Client: A tyrosine sits almost at the C-terminus of my target, a bacterial phosphoesterase. How would substitutions in my 63-residue minibinder affect predicted binding?

Target: MKILVVSDTHGNYLAPVKILEETGAEMLIHLGDEINDALTLELIVDVPVIKIPGNCDHGVRDARERLESISGKLFFITHGDLYGVKSGLEKLINRTREHNASVVLFGHTHIPLIQNQEGVLLVNPGTLMAKSDLKSYALLTITPSKISAEIIYLP

Starting binder: MTLRVKFEVDFKNGSPTPSMVLEELKKSDLPPPKQELLKRILEAFKQGDHEEILRLVKEFFKQ

Predicted complex (target, then binder):
Amino acid sequence: MKILVVSDTHGNYLAPVKILEETGAEMLIHLGDEINDALTLELIVDVPVIKIPGNCDHGVRDARERLESISGKLFFITHGDLYGVKSGLEKLINRTREHNASVVLFGHTHIPLIQNQEGVLLVNPGTLMAKSDLKSYALLTITPSKISAEIIYLP
Amino acid sequence: MTLRVKFEVDFKNGSPTPSMVLEELKKSDLPPPKQELLKRILEAFKQGDHEEILRLVKEFFKQ
């Protein structure tokens, strides 16, 4: 199963549409900032969209974090601001382990990251904000035995 | 052209083990300076050196 993970789009909802077409991803996960981009994407794209609000998404009733079983793997999905991810990953890792999740998907920092620590795969897709000097997304490939994560940088 | 950094986690034995693979162009199609940049980018990713990653990725696309 191939999954597109994007975050911090800040109005750039068209970039994920193009990426879905190019990659053939079967699901989109949007990690917030801004959830309105994900809502727009749900209306436009033909794949399931999982979304959460970020720190810029005020007044929304959507849950700030999610646990999702995808192809038999448990994913912890959060924007990351609640766990101080700009100052370190320990709180985020601890919370993920408390949930018995193997993977955490987070954003907020605009810095793409793939790291495996304490039995947790951490993936941050970076930002697709149009004005960013360095845009990126993540692509996940999931089988019953393996998870592959890629960071893709755009020029 | 895009630049890819890949990790793979095997849950078969209960402990995840990352692997890293670059899928840009075939390695044989890259000039030696870009091949060296890819190696340095991978090293910077392993170290979590975000400023170095940014600098090296910009250099990679500049050429």

Consultant: That is the target's Tyr153. Every structure and binding effect here is a computed judgment from a modelled interface, with nothing measured. Substitutions are always in the binder, and residues numbered above 63 are the target's.

Client: What about F11Y, in a binder loop?

Consultant: Phe11 has no reliable contacts, since the starting binder has no well-defined placement. The substitution is predicted to be tolerated, without gain, so the start remains the best design so far. Tyr11 does rest against the target's Lys73, Ser102 and Ile147, with a backbone hydrogen bond to Ser145.

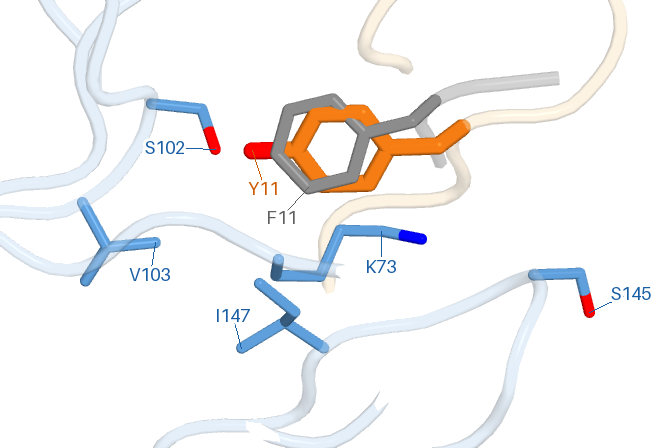
F11Y near target Lys73, Ser102, Ser145 and Ile147, with the old side chain gray, the new one orange and target residues blue. The close-ups each come from a single predicted structure, whose polar contacts are dashed; only those that persist from model to model count as bonds in the text.

Client: And R4P and F7L in the first strand, with F45M and K58L in the helices?

Consultant: None has a known partner. The set is predicted to be damaging, and placement stays uncertain. Proline may disrupt the strand, though its effect isn't isolated.

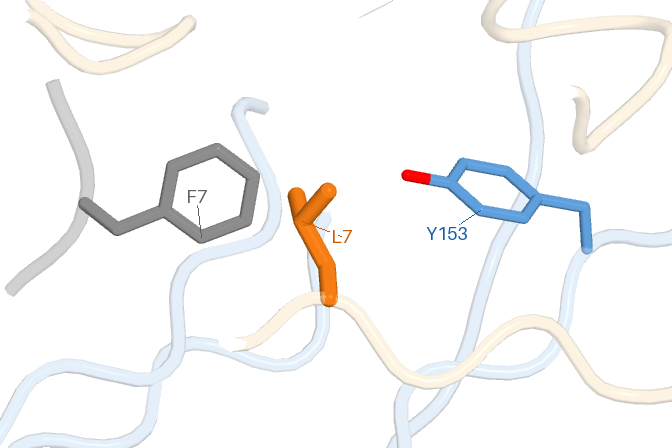
F7L near target Tyr153, with the old binder overlaid on the new pose.

Client: What of V5E, F7Y, F11M and L54N?

Consultant: These strand, loop and helix positions also lack established contacts. This variant is predicted to be damaging, again without a dependable pose. Making hydrophobic positions polar might weaken the fold.

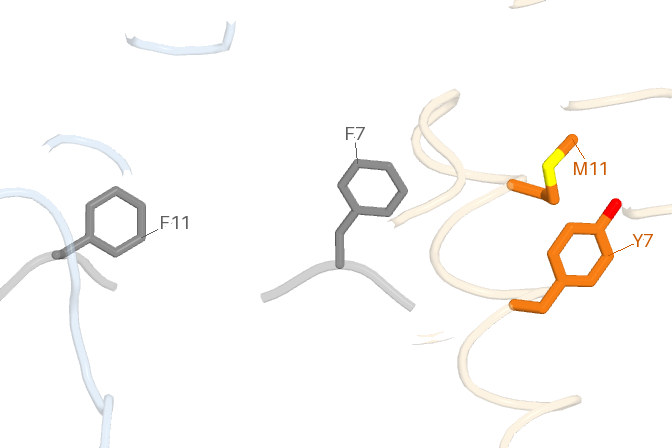
F11M and F7Y, with the old binder overlaid on the new pose and no target residue close enough to draw.

Client: E8L alone?

Consultant: Glu8, in the first strand, has no assignable partner. Replacing its charge with leucine is predicted to be damaging, and there are no trustworthy contacts to explain why.

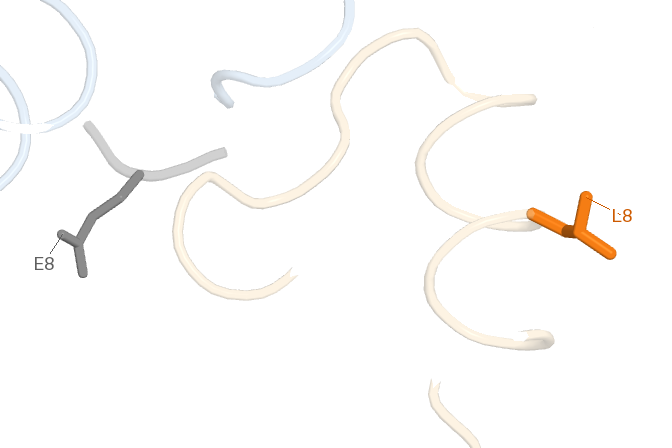
E8L, with the old binder overlaid on the new pose and no target residue within drawing range.

Client: And V5M, on the same strand?

Consultant: Val5's contacts are unknown too. Methionine is predicted to be damaging, and the binder stays unplaced. Valine's branched shape favors strands, which may matter.

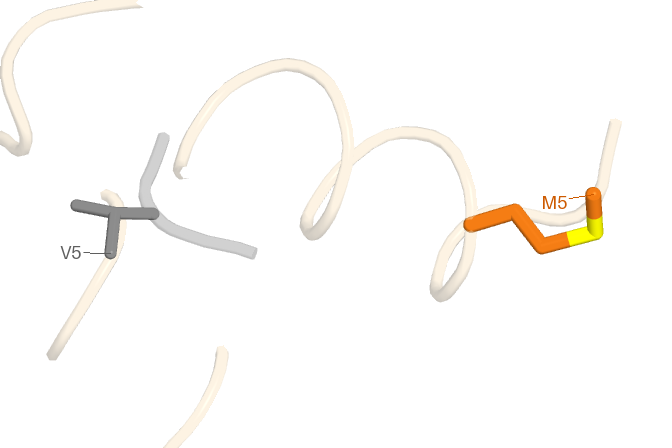
V5M, with the old binder overlaid on the new pose and no target residue nearby.

Client: How about F11L with V57A in the second helix?

Consultant: Neither original residue has a settled partner. The pair is predicted to be advantageous and becomes the best design so far. Leu11 nestles against the target's Lys73, Ser145, Lys146 and Ile147, making a backbone hydrogen bond to Ser145, while Ala57 meets Tyr153. Smaller side chains may allow a closer fit, but either could be responsible.

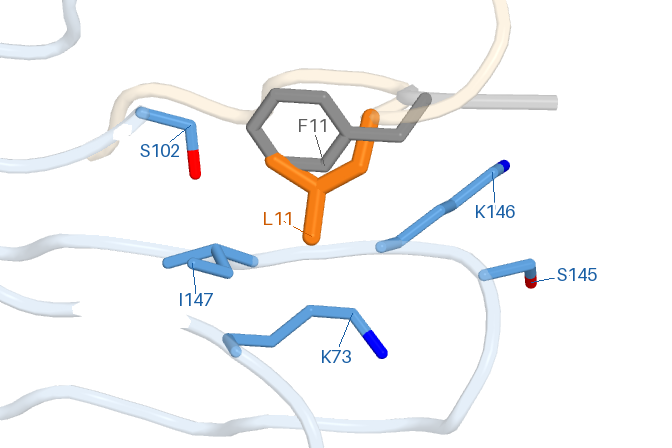
F11L beside target Lys73, Ser145, Lys146 and Ile147.

Client: From there, L3Q and F61D?

Consultant: Leu3 lies against the target's Tyr153 and pairs with its backbone. Phe61, in the second helix, covers Leu134, Tyr153 and Pro155. Changing both is predicted to be severely damaging, and the pose becomes unreliable. Polar groups probably suit this hydrophobic patch poorly.

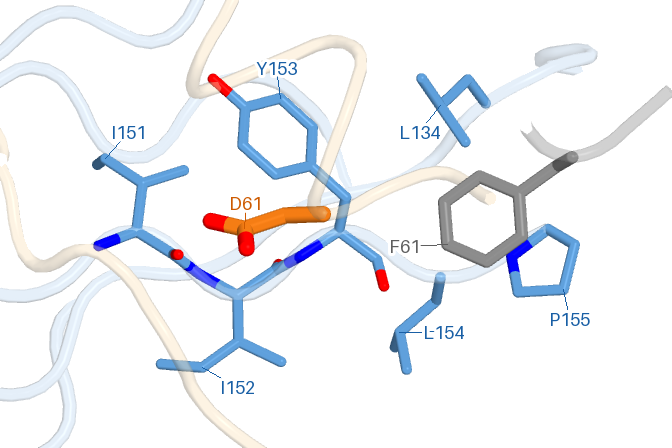
F61D near target Leu134, Tyr153 and Pro155, with the variant overlaid on the earlier pose.

Client: What about just L3M?

Consultant: That swaps the leucine against Tyr153 for another hydrophobic residue. It is predicted to be severely damaging, leaving no dependable placement. Being hydrophobic is apparently not enough here, and leucine's shape may matter.

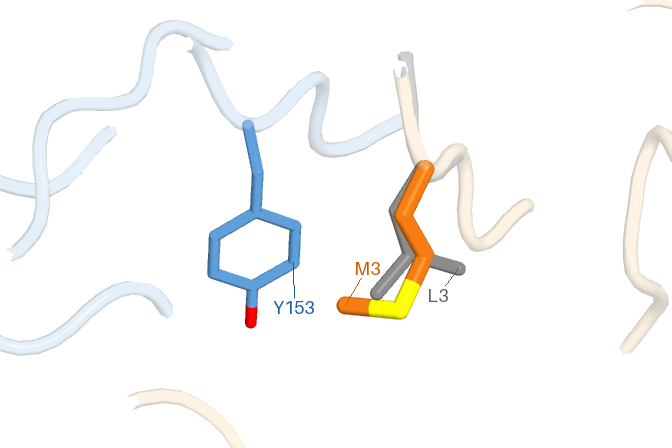
L3M beside target Tyr153.

Client: And L3W, V9M, F45I and A57M?

Consultant: Leu3 and Ala57 both meet the target's Tyr153. Val9 touches Leu121 and pairs with Ile147's backbone, while Phe45, in the first helix, grazes Ile114. The combination is predicted to be heavily damaging, with the pose lost. Added bulk may crowd Tyr153.

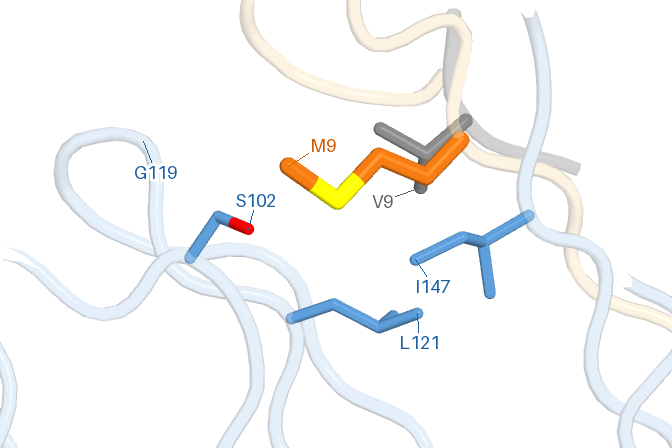
V9M near target Leu121 and Ile147.

Client: L3G, E51M, A57S and F61I?

Consultant: Leu3, Ala57 and Phe61 surround the target's Tyr153, and Glu51 leans on Ile111 from the second helix. This set is predicted to be severely damaging, and no reliable contacts remain. Stripping hydrophobic cover from the tyrosine is a plausible cause.

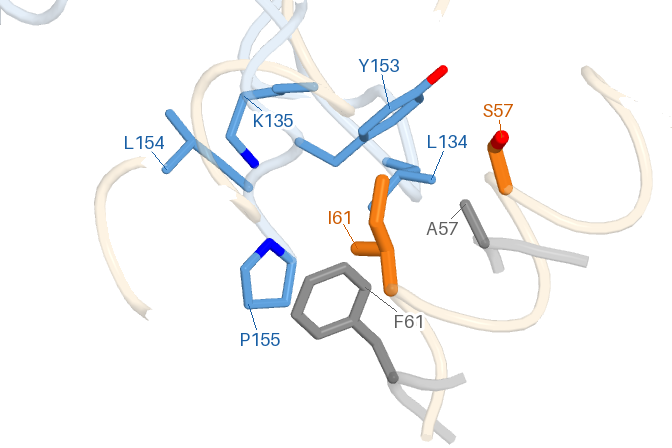
F61I and A57S near target Leu134, Tyr153 and Pro155, with the variant overlaid on the earlier pose.

Client: What does K6Y do?

Consultant: Lys6, in the first strand, lies against the target's Glu150. Tyrosine is predicted to be damaging. It touches Glu150 and hydrogen-bonds to Ser148, and the binder's Glu8 gains contacts with Lys146 and Ser148. Those additions may not make up for losing a positive charge beside Glu150.

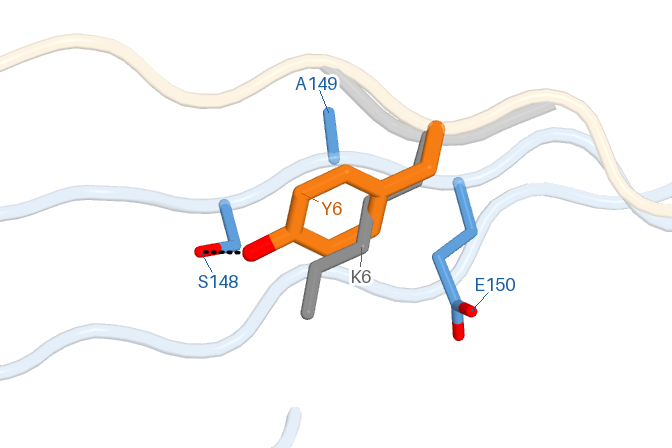
K6Y beside target Ser148 and Glu150.

Client: And K58R?

Consultant: Lys58, in the second helix, rests on the target's Asp133 and Leu134. Arginine is predicted to be tolerated, with no real gain, so lysine stays. Arg58 forms a salt bridge with Asp133 and still touches Leu134. Either long, positive side chain seems to serve.

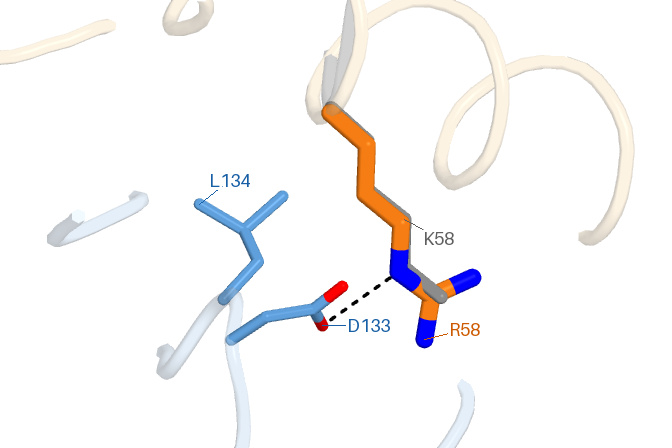
K58R beside target Asp133 and Leu134.

Client: How about R4K, V5G, L11P and I53L?

Consultant: Arg4 forms a salt bridge with the target's Glu150 and touches Ile152. Val5 and Leu11 pair with the backbones of Ile151 and Ser145, and Ile53, in the second helix, skims Tyr153. Together the substitutions are predicted to be severely damaging, and placement becomes uncertain. Glycine loosens strands and proline has no backbone NH to donate, so the pairing may fail.

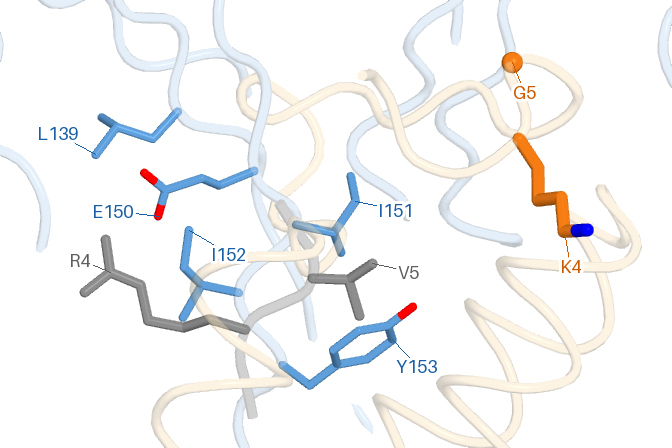
R4K and V5G near target Glu150, Ile151 and Ile152, with the variant overlaid on the earlier pose.

Client: E51P with I53M?

Consultant: Glu51 touches the target's Ile111, and Ile53 only brushes Tyr153. The pair is predicted to be highly damaging, with no convincing pose. Proline could distort the second helix, though methionine may share the blame.

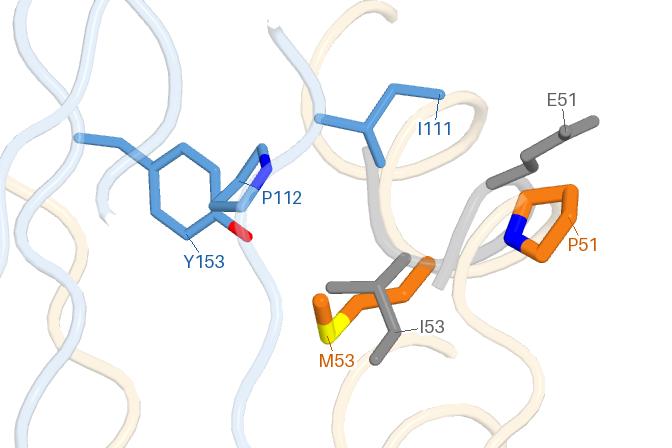
I53M and E51P near target Ile111, Pro112 and Tyr153.

Client: What about K6R, F7M, P16R and I53V?

Consultant: Lys6 touches the target's Glu150. Phe7 contacts Ile114, Asn116 and Leu121 and pairs with Ala149's backbone. Pro16, in the second strand, meets Asn116, and Ile53 brushes Tyr153.

This variant is predicted to be strongly advantageous, and it is now the best design so far. Arg6 makes a salt bridge with Glu150, and Arg16 hydrogen-bonds to Asn116's backbone. Met7 retains only Ile114 and the Ala149 pairing, while Val53 still skims Tyr153. Elsewhere, the binder's Val5 settles against Ile151 and Phe45 against Ile114, while Thr2 leaves Ile152. The new polar bonds plausibly help, but no substitution is isolated.

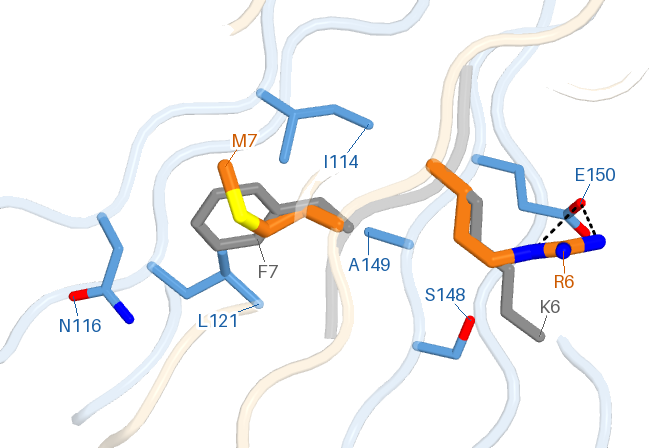
F7M and K6R near target Ile114, Asn116, Leu121, Ala149 and Glu150.

Client: On that design, R4Y, E51F, V53I and K58I?

Consultant: Arg4 bridges to the target's Glu150, Glu51 touches Ile111, Val53 grazes Tyr153, and Lys58 meets Asp133 and Leu134. The group is predicted to be severely damaging, and the pose is no longer credible. Removing positive charges beside Glu150 and Asp133 may be why.

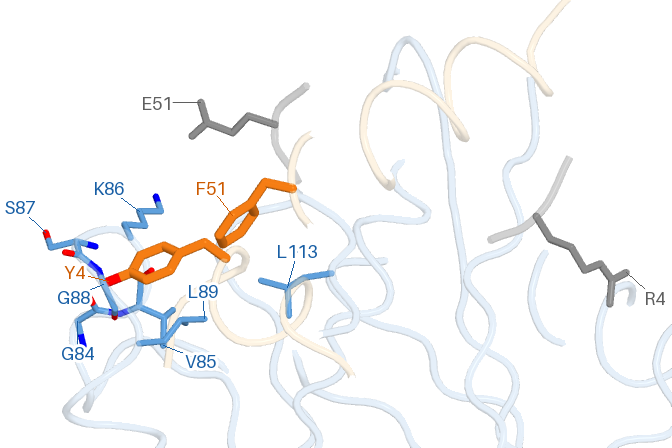
R4Y and E51F, with the variant overlaid on the earlier pose and target residues including Lys86, Leu89 and Leu113 drawn.

Client: And L25A?

Consultant: Leu25 sits in a binder loop, without lasting target contact. Alanine is predicted to be advantageous, so it joins the best design so far. It makes no consistent contact either, leaving the gain unexplained by the interface.

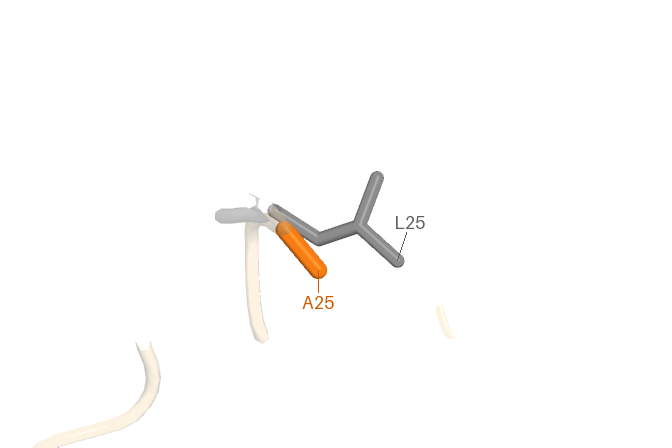
L25A, with no target residue close enough to draw.

Client: What of E8D, V9I, S15R and G48N?

Consultant: Glu8 forms a salt bridge with the target's Lys146, and Val9 touches Leu121 and pairs with Ile147. Ser15, in the second strand, has no regular partner, while Gly48, in a loop, grazes Gln115.

The set is predicted to be advantageous and is carried forward. Asp8 still touches Lys146 but trades the salt bridge for a hydrogen bond to Ser148. Ile9 keeps valine's contacts, and Arg15 finds no stable partner. Asn48 rests on Gln115, and the binder's Leu54 gains Leu134. A snugger fit may explain the result, though the credit can't be divided.

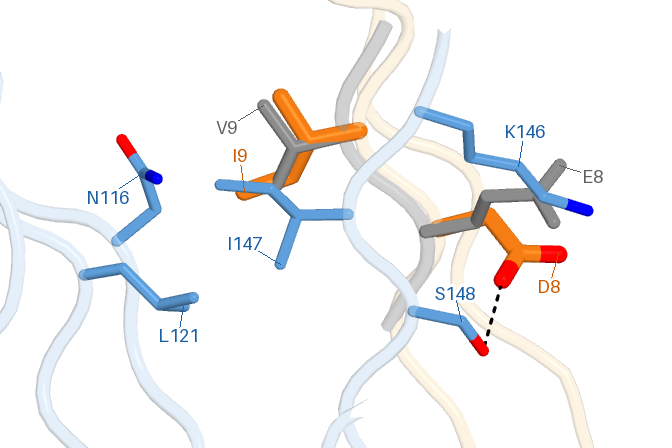
V9I and E8D near target Leu121, Lys146, Ile147 and Ser148.

Client: Which design is best overall?

Consultant: That one, which is predicted to bind far better than the start, with a confidently modelled interface.

Final binder: MTLRVRMDIDLKNGRRTPSMVLEEAKKSDLPPPKQELLKRILEAFKQNDHEEVLRLAKEFFKQ

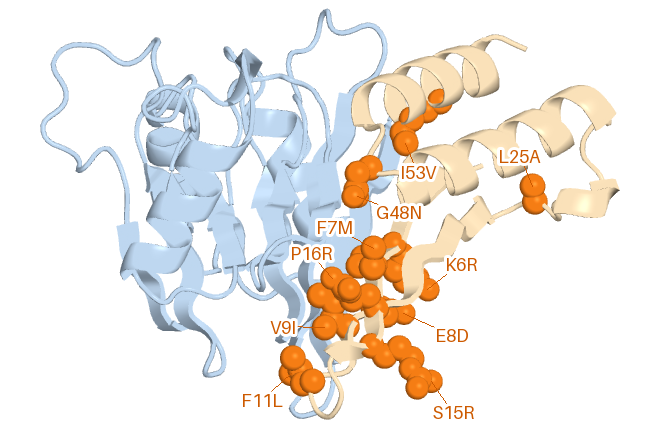
The final complex, with the target pale blue, the binder pale orange and side chains that differ from the start as orange spheres.

Client: So what does this target want?

Consultant: The predictions favor a strand running antiparallel to the target's, with binder positions 3, 5, 7, 9 and 11 making backbone bonds to Tyr153, Ile151, Ala149, Ile147 and Ser145. Those positions carry hydrophobic side chains, with leucine at 3 and valine at 5 best supported by single substitutions. Between them, arginines at 4 and 6 complement Glu150, and an acidic residue at 8 sits by Lys146.

From the second helix, small Ala57 and aromatic Phe61 help enclose Tyr153, Leu54 covers Ile111, Pro112 and Leu134, and lysine or arginine at 58 faces Asp133. The binder's Arg16, Phe45, Asn48 and His50 meet the target strand from Leu113 to Asn116.

The predictions argue against replacing Leu3 or removing the positive charge at 6. Less certainly, since these came in combinations, they disfavor polar or oversized replacements around Tyr153, glycine or proline along the pairing strand, and proline in the second helix.